The target is an HTH cro/C1-type domain-containing protein.

Target sequence: MKNKVRELRQAANMTQQQLAELVYVSSRTIISLEKGQYNPSLLLAYRIACVFGTTVENLYCLAENKALEDQQYEDLQ

Starting nanobody, numbered sequentially along the chain: QWQLVESGGGLVQAGGSLRLSCTASGFIFSLLDLGWYRQTAGNEREWVAFIISGGRTAYADSVKGRFTISRDNAKNTVYLQMNSLKPEDTAVYYCAANTYSGEGRRHWGQGTPVTVSS

The two are predicted to dock like this:
């Protein structure tokens, strides 16, 4: 799932390990979600959004991800 | 109405110490994630330290081992203990609170200036 985690973390000059420690996960989990290979639980997404002072909607680009999925459903009709 | 007020800044010689305080009002303080940032003239604000509501902390590499962030939920206050200060630490220091609301906005204090002389 497309997200801004890497962008916001790098703008803060924060390492993946530093973020991981703040949100109770491993640095491997942060690496995986930044690559879009892991979808976090709702609370994990919220914890990360709180670190960066943003919303889950903005952090995870939910409008864009929803629009892409809606197109996939329309293609199945 | 929420407010963040920093205090404790001033002039200190290199190698010295200062303790910054930030008192929050208008929040449920125990739910806040809090940070300290600093800014020098002509530059963007730089993250210094962060403390989540659960008490875990993280530090920028430039201050790790010298600075300690802490919170006192009973006093609605977050602290930054700054030890072994260097001239490079000279900046305006800002307290930041990340709200528990769906707004996702970072709230800032007005800042407290710190000058470290050589």
């Amino acid at each position: 799932m497309k997200n801004k985690v890497r962008e916001l973390r790098q703008a803060a000059n924060m390492t993946q390990q530093q973020l991981a420690e703040l949100v109770y996960v491993s640095s491997r989990t942060i690496i995986s979600l930044e690559k879009g290979q892991y979808n976090p639980s709702l609370l994990l997404a919220y914890r990360i959004a709180c670190v960066f002072g943003t919303t889950v909607e903005n952090l995870y680009c939910l409008a864009e991800n929803k629009a892409l999925e809606d197109q996939q459903y329309e293609d199945l009709q | 109405q929420w407010q963040l007020v920093e205090s404790g800044g001033g002039l200190v010689q290199a190698g010295g110490s200062l303790r910054l305080s930030c008192t929050a009002s208008g929040f449920i303080f125990s739910l806040l994630d809090l940070g300290w940032y600093r800014q020098t003239a002509g530059n963007e604000r730089e993250w210094v330290a962060f403390i989540i509501s659960g008490g875990r902390t993280a530090y920028a590499d430039s201050v790790k081992g010298r600075f300690t962030i802490s919170r006192d939920n009973a006093k609605n206050t977050v602290y930054l203990q700054m030890n072994s200060l260097k001239p490079e630490d000279t900046a305006v220091y800002y307290c930041a609170a990340n709200t528990y609301s769906g707004e996702g906005r970072r709230h800032w204090g007005q800042g407290t200036p710190v000058t470290v002389s050589s």

All structures here, and all gains, losses and ties in binding, are computed estimates rather than measurements.

Round 1 makes the mutation I52T in the binder's CDR2, where I52 rests against target residues L22 and Y24. The variant is predicted to bind far worse than the starting design, which remains the reference, meaning the best design so far. No reliable pose emerges. Threonine is smaller and more polar than isoleucine, so in this setting it may cover the hydrophobic patch too poorly.

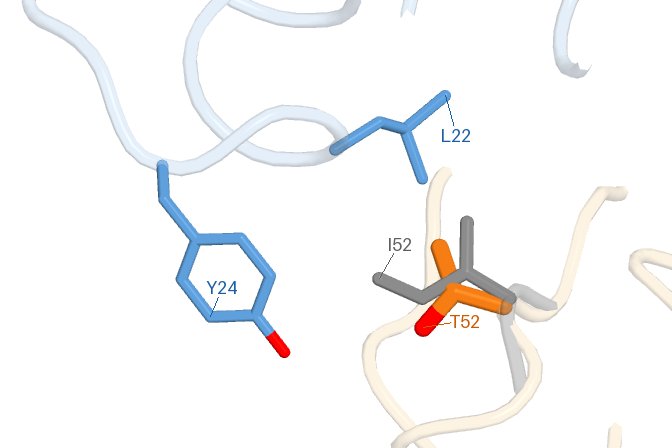
I52T laid onto the reference pose, with the old side chain in gray, the new one in orange, and target L22 and Y24 in blue. Only one of the repeated predictions is pictured each time, with dashes for its possible hydrogen bonds; the text follows the consensus of the predictions, so the two can differ.

Round 2 tries R56I, also in CDR2. R56 donates a hydrogen bond to the backbone of target E21 and lies against target Y24. The predicted effect is strongly negative, and the binder cannot be placed with confidence. A likely reason is that the isoleucine side chain is short and has no hydrogen bond donor.

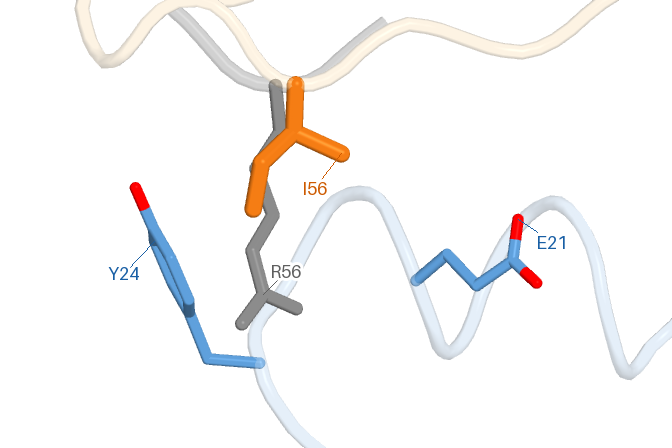
R56I beside target E21 and Y24.

Round 3 replaces the same arginine, the partner of target E21 and Y24, through R56F. This variant is expected to be a much weaker binder, and its pose is uncertain. A ring could in principle stack on Y24, but it apparently does not make up for arginine's reach and hydrogen bond.

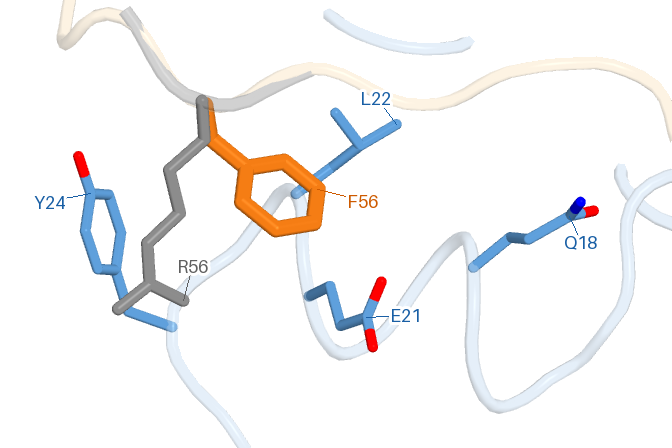
R56F laid onto the reference pose, with target Q18, E21, L22 and Y24.

Round 4 combines F50R, E103A and R105L. F50 in CDR2 sits on target L22 and V51, while E103 and R105 in CDR3 only graze target T55 and G53, respectively. The combination is predicted to bind far worse and has no dependable pose. Burying a charge between leucine and valine is a plausible cause, though the three mutations cannot be separated.

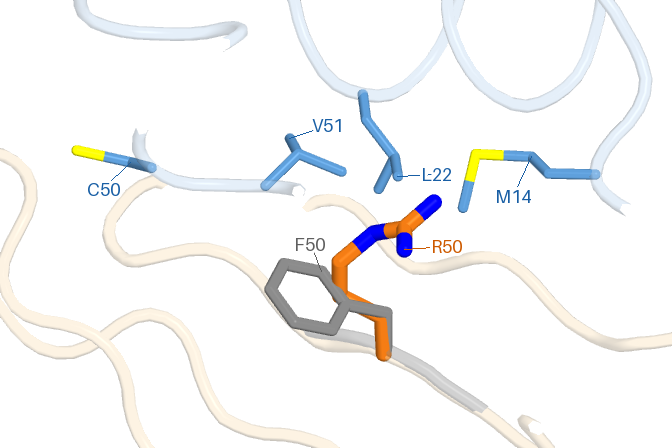
F50R laid onto the reference pose, with target M14, L22, C50 and V51.

Round 5 brings together F50L, R56V and N98W. F50 covers target L22 and V51, and R56 holds target E21 and Y24. N98 in CDR3 hydrogen bonds to the backbone of target C50 and V51 and touches C50 and G53. The predicted effect is large and negative, with no trustworthy placement. Removing two side chains that bond to the target backbone may be responsible, and tryptophan may also be too bulky.

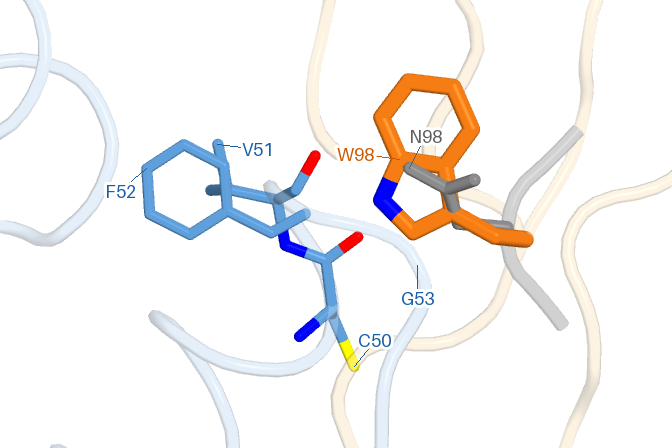
N98W laid onto the reference pose, with target C50, V51, F52 and G53.

Round 6 makes G104R in CDR3, where the glycine shares a backbone hydrogen bond with target T54. The variant is predicted to bind better and becomes the reference. R104 itself makes no lasting target contact. Its neighbor R105, however, now settles onto target G53 and T54, while binder N98 loses its packing against target C50. The benefit therefore seems indirect: replacing a flexible glycine may favor a loop shape that brings R105 to the target.

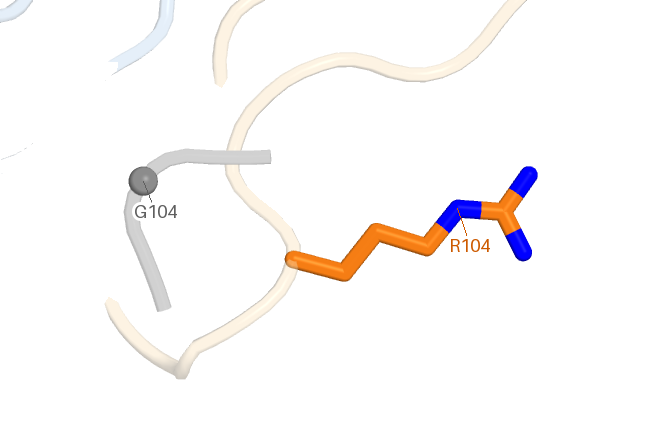
G104R with the old binder laid onto the new pose and no target residue near enough to draw.

Round 7 tests G54R, R105P and R106S. G54 in CDR2 brushes target Y24, R105 lies along target G53, T54 and T55, and R106 hydrogen bonds to the backbone of target F52. A much weaker binder is expected, and no clear pose is found. Losing both CDR3 arginines probably loosens the hold on this stretch, although proline's rigidity or the added bulk at position 54 could contribute.

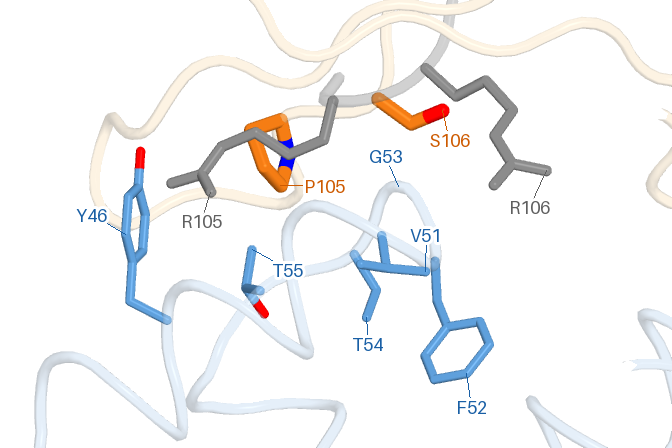
R105P and R106S with target Y46, V51, F52, G53, T54 and T55.

Round 8 makes T57I in CDR2, at a residue that only skims target L22. The predicted effect is neutral, so the reference stands. I57 touches L22 just as lightly, which suggests that a more hydrophobic side chain has little to gain here.

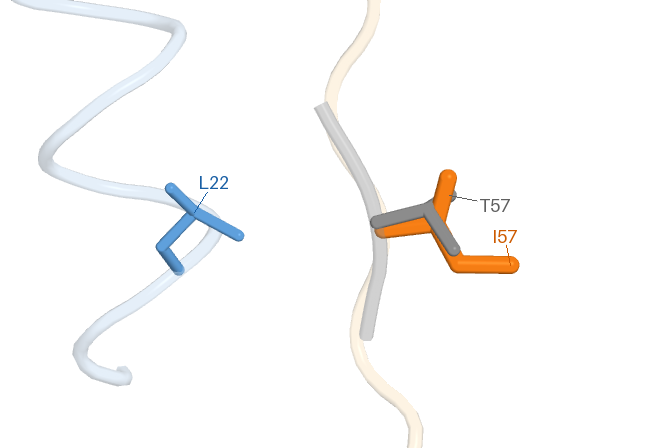
T57I beside target L22.

Round 9 applies F50L alone, replacing the ring that covers target L22 and V51. The variant is predicted to bind worse. L50 still reaches both residues, and binder Y100 gains contact with target Y46. In the framework, however, W47 loses contact with target A12 and Q18, and D61 loses its hydrogen bond to Q18. The shorter, branched leucine may change how the binder sits, at the expense of that edge of the interface.

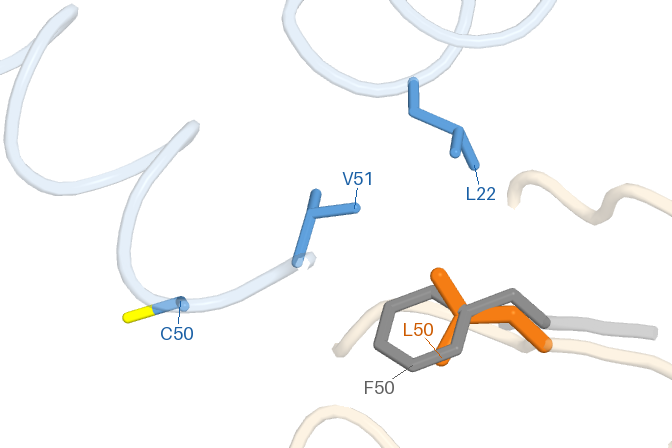
F50L with target L22, C50 and V51.

Round 10 joins F50M, I52T and T57I. All three old residues face target L22: F50 also touches V51, I52 also touches Y24, and T57 makes only glancing contact. The result is expected to be a stronger binder, and all three mutations enter the reference. M50 keeps target L22 and V51, T52 keeps only L22, and I57 grazes E21 and L22. Binder R56 gains contact with target L22, and binder A58 with target Q18.

Recall that I52T alone is strongly unfavorable in the starting design and that T57I alone is neutral. Flexible methionine may let CDR2 settle in a way that accommodates threonine, but F50M is never tested alone, and G104R is now present too. The effect of a mutation can depend on the sequence around it.

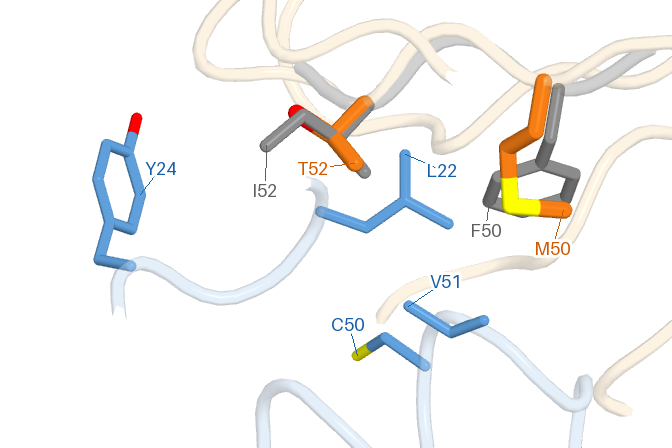
F50M and I52T with target L22, Y24, C50 and V51.

Round 11 makes R105S, shortening the side chain that runs along target G53, T54 and T55. The predicted effect is strongly negative. S105 still touches G53 and T54 but no longer reaches T55. Arginine's length probably matters, and perhaps its charge, since the modest contact change hardly explains so large a drop.

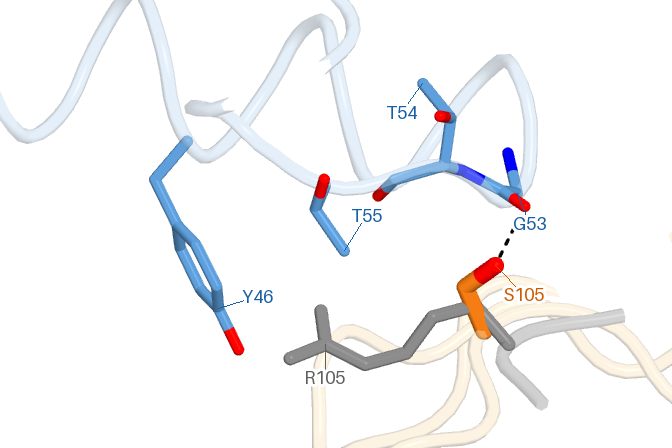
R105S with target Y46, G53, T54 and T55.

Round 12 turns to CDR1 with D33Y, where the aspartate rests on target C50. This variant is predicted to bind better, and it takes over as the reference. Y33 spans both C50 and V51 of the target. An aromatic ring likely suits this nonpolar end of a helix better than a carboxylate, which is costly to shield from water.

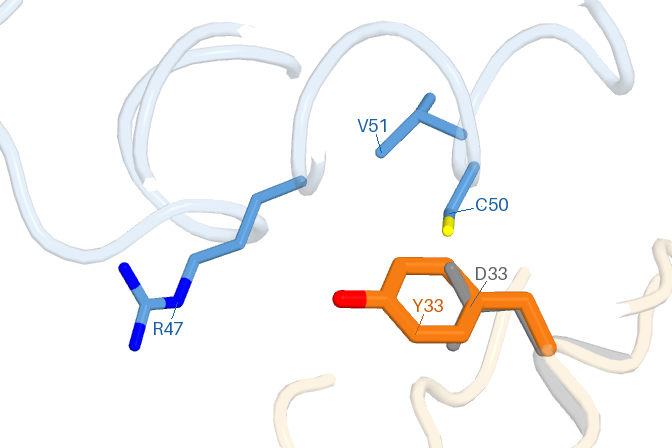
D33Y with target R47, C50 and V51.

Round 13 tries Y59L in CDR2, where the backbone of Y59 hydrogen bonds to target Q18. Predicted binding is essentially unchanged, and the reference keeps tyrosine. L59 makes the same bond, presumably because a main chain contact depends little on the side chain.

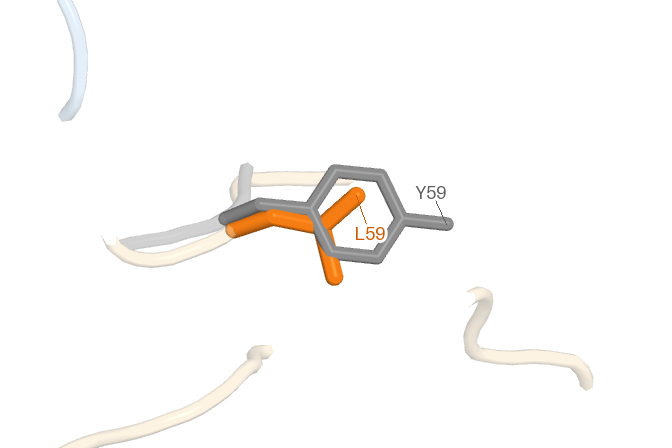
Y59L, with no target residue near enough to draw.

Round 14 combines G54D, Y59H and R106H. G54 lightly touches target Y24, Y59 bonds to target Q18, and R106 both lies against target F52 and bonds to its backbone. The variant is expected to be a weaker binder. D54 has no stable contact, H59 keeps the backbone bond, and H106 touches target G53 instead of F52. The lost hold on F52 is a plausible cause, though it is not isolated from the other changes.

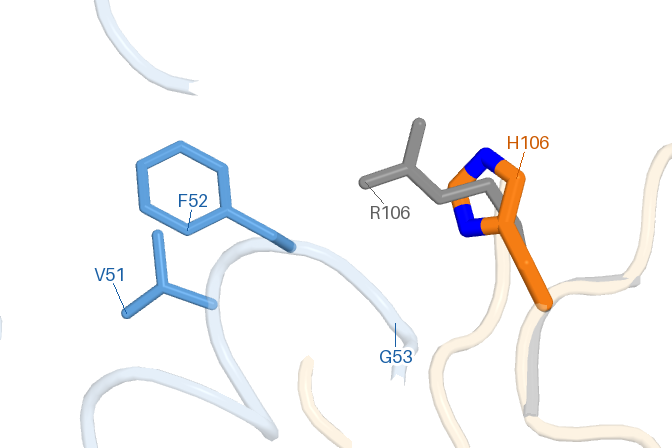
R106H with target V51, F52 and G53.

Round 15 introduces Y33V, R56N and A58Q. Y33 covers target C50 and V51, R56 bonds to target E21 while lying across L22 and Y24, and A58 in CDR2 fits against target Q18 and L22. Binding is predicted to be far worse, and the pose is unresolved. Valine may cover too little, asparagine may fall short of E21, and glutamine may crowd a space that suits alanine.

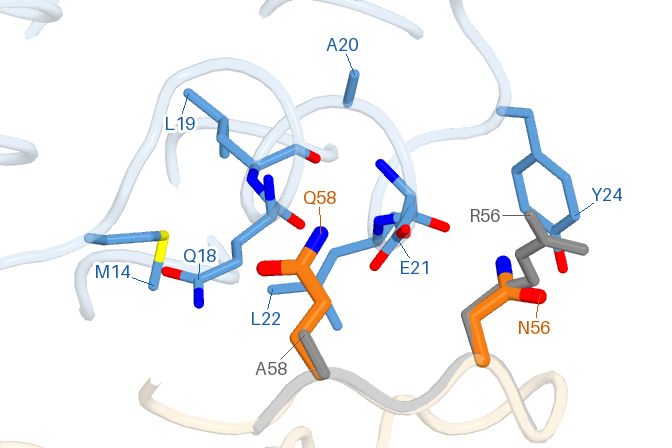
R56N and A58Q laid onto the reference pose, with target residues including Q18, E21, L22 and Y24.

Round 16 makes Y33F, I57V and R105N. Y33 sits on target C50 and V51, I57 skims target E21 and L22, and R105 spans target G53 through T55. The predicted effect is negative, and the reference is retained. F33 and V57 keep the old contacts, but N105 misses T55. Binder W47 loses target A12, and binder Y100 trades its backbone hydrogen bond to target Y46 for packing against it. The shorter side chain at 105 is a reasonable suspect given round 11, but the other mutations may share the cost.

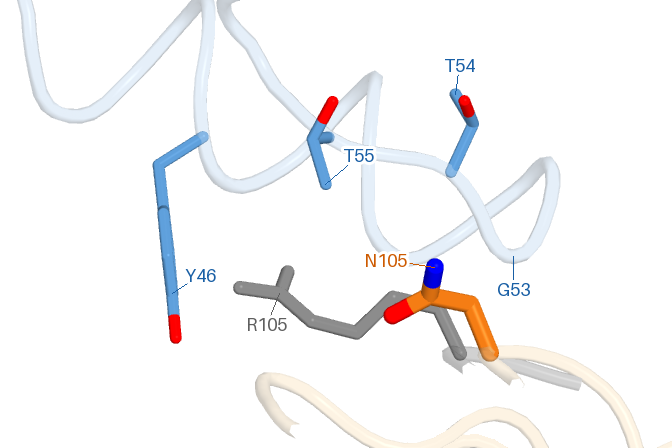
R105N with target Y46, G53, T54 and T55.

The best design overall is the reference from round 12. It carries D33Y, F50M, I52T, T57I and G104R, and is predicted to bind far better than the start, with a confidently modelled interface.

Final sequence: QWQLVESGGGLVQAGGSLRLSCTASGFIFSLLYLGWYRQTAGNEREWVAMITSGGRIAYADSVKGRFTISRDNAKNTVYLQMNSLKPEDTAVYYCAANTYSGERRRHWGQGTPVTVSS

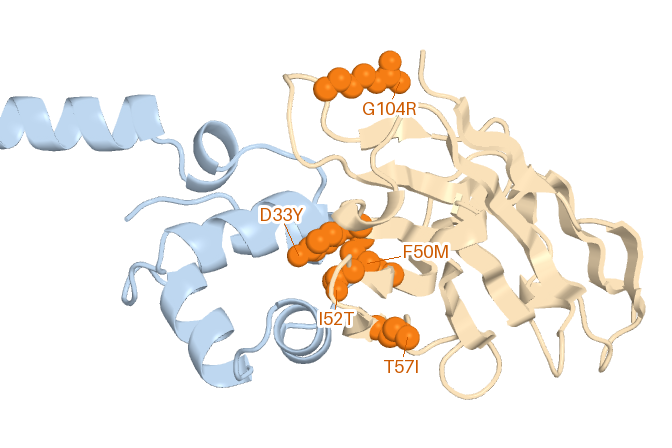
The whole final complex, with the target in pale blue, the binder in pale orange, and side chains that differ from the start as orange spheres.

Against this target, the predictions favor a binder that covers target L22, C50 and V51 with uncharged, largely nonpolar side chains. That means an aromatic ring at binder position 33 and methionine at 50, the latter together with T52 and I57. Alongside them, the large W47, the small A58, the hydrogen bonding D61 and the backbone of residue 59 gather around target Q18.

Around this core, the predictions favor polar side chains that reach the target backbone: binder R56 to E21, N98 to C50 and V51, and R106 to F52. The backbone of binder Y100 adds a bond to target Y46. A long arginine at 105 is favored along the target loop from G53 to T55, apparently helped by replacing the glycine at 104.

Binder positions 57 and 59 appear tolerant of the single changes tried. The predictions argue against hydrophobic replacements for R56, a short side chain at 105, leucine at 50, and T52 without its accompanying mutations. Less firmly, because the evidence comes from combined mutations, they also disfavor a charge at 50, added bulk at 58 or 98, and the loss of R106.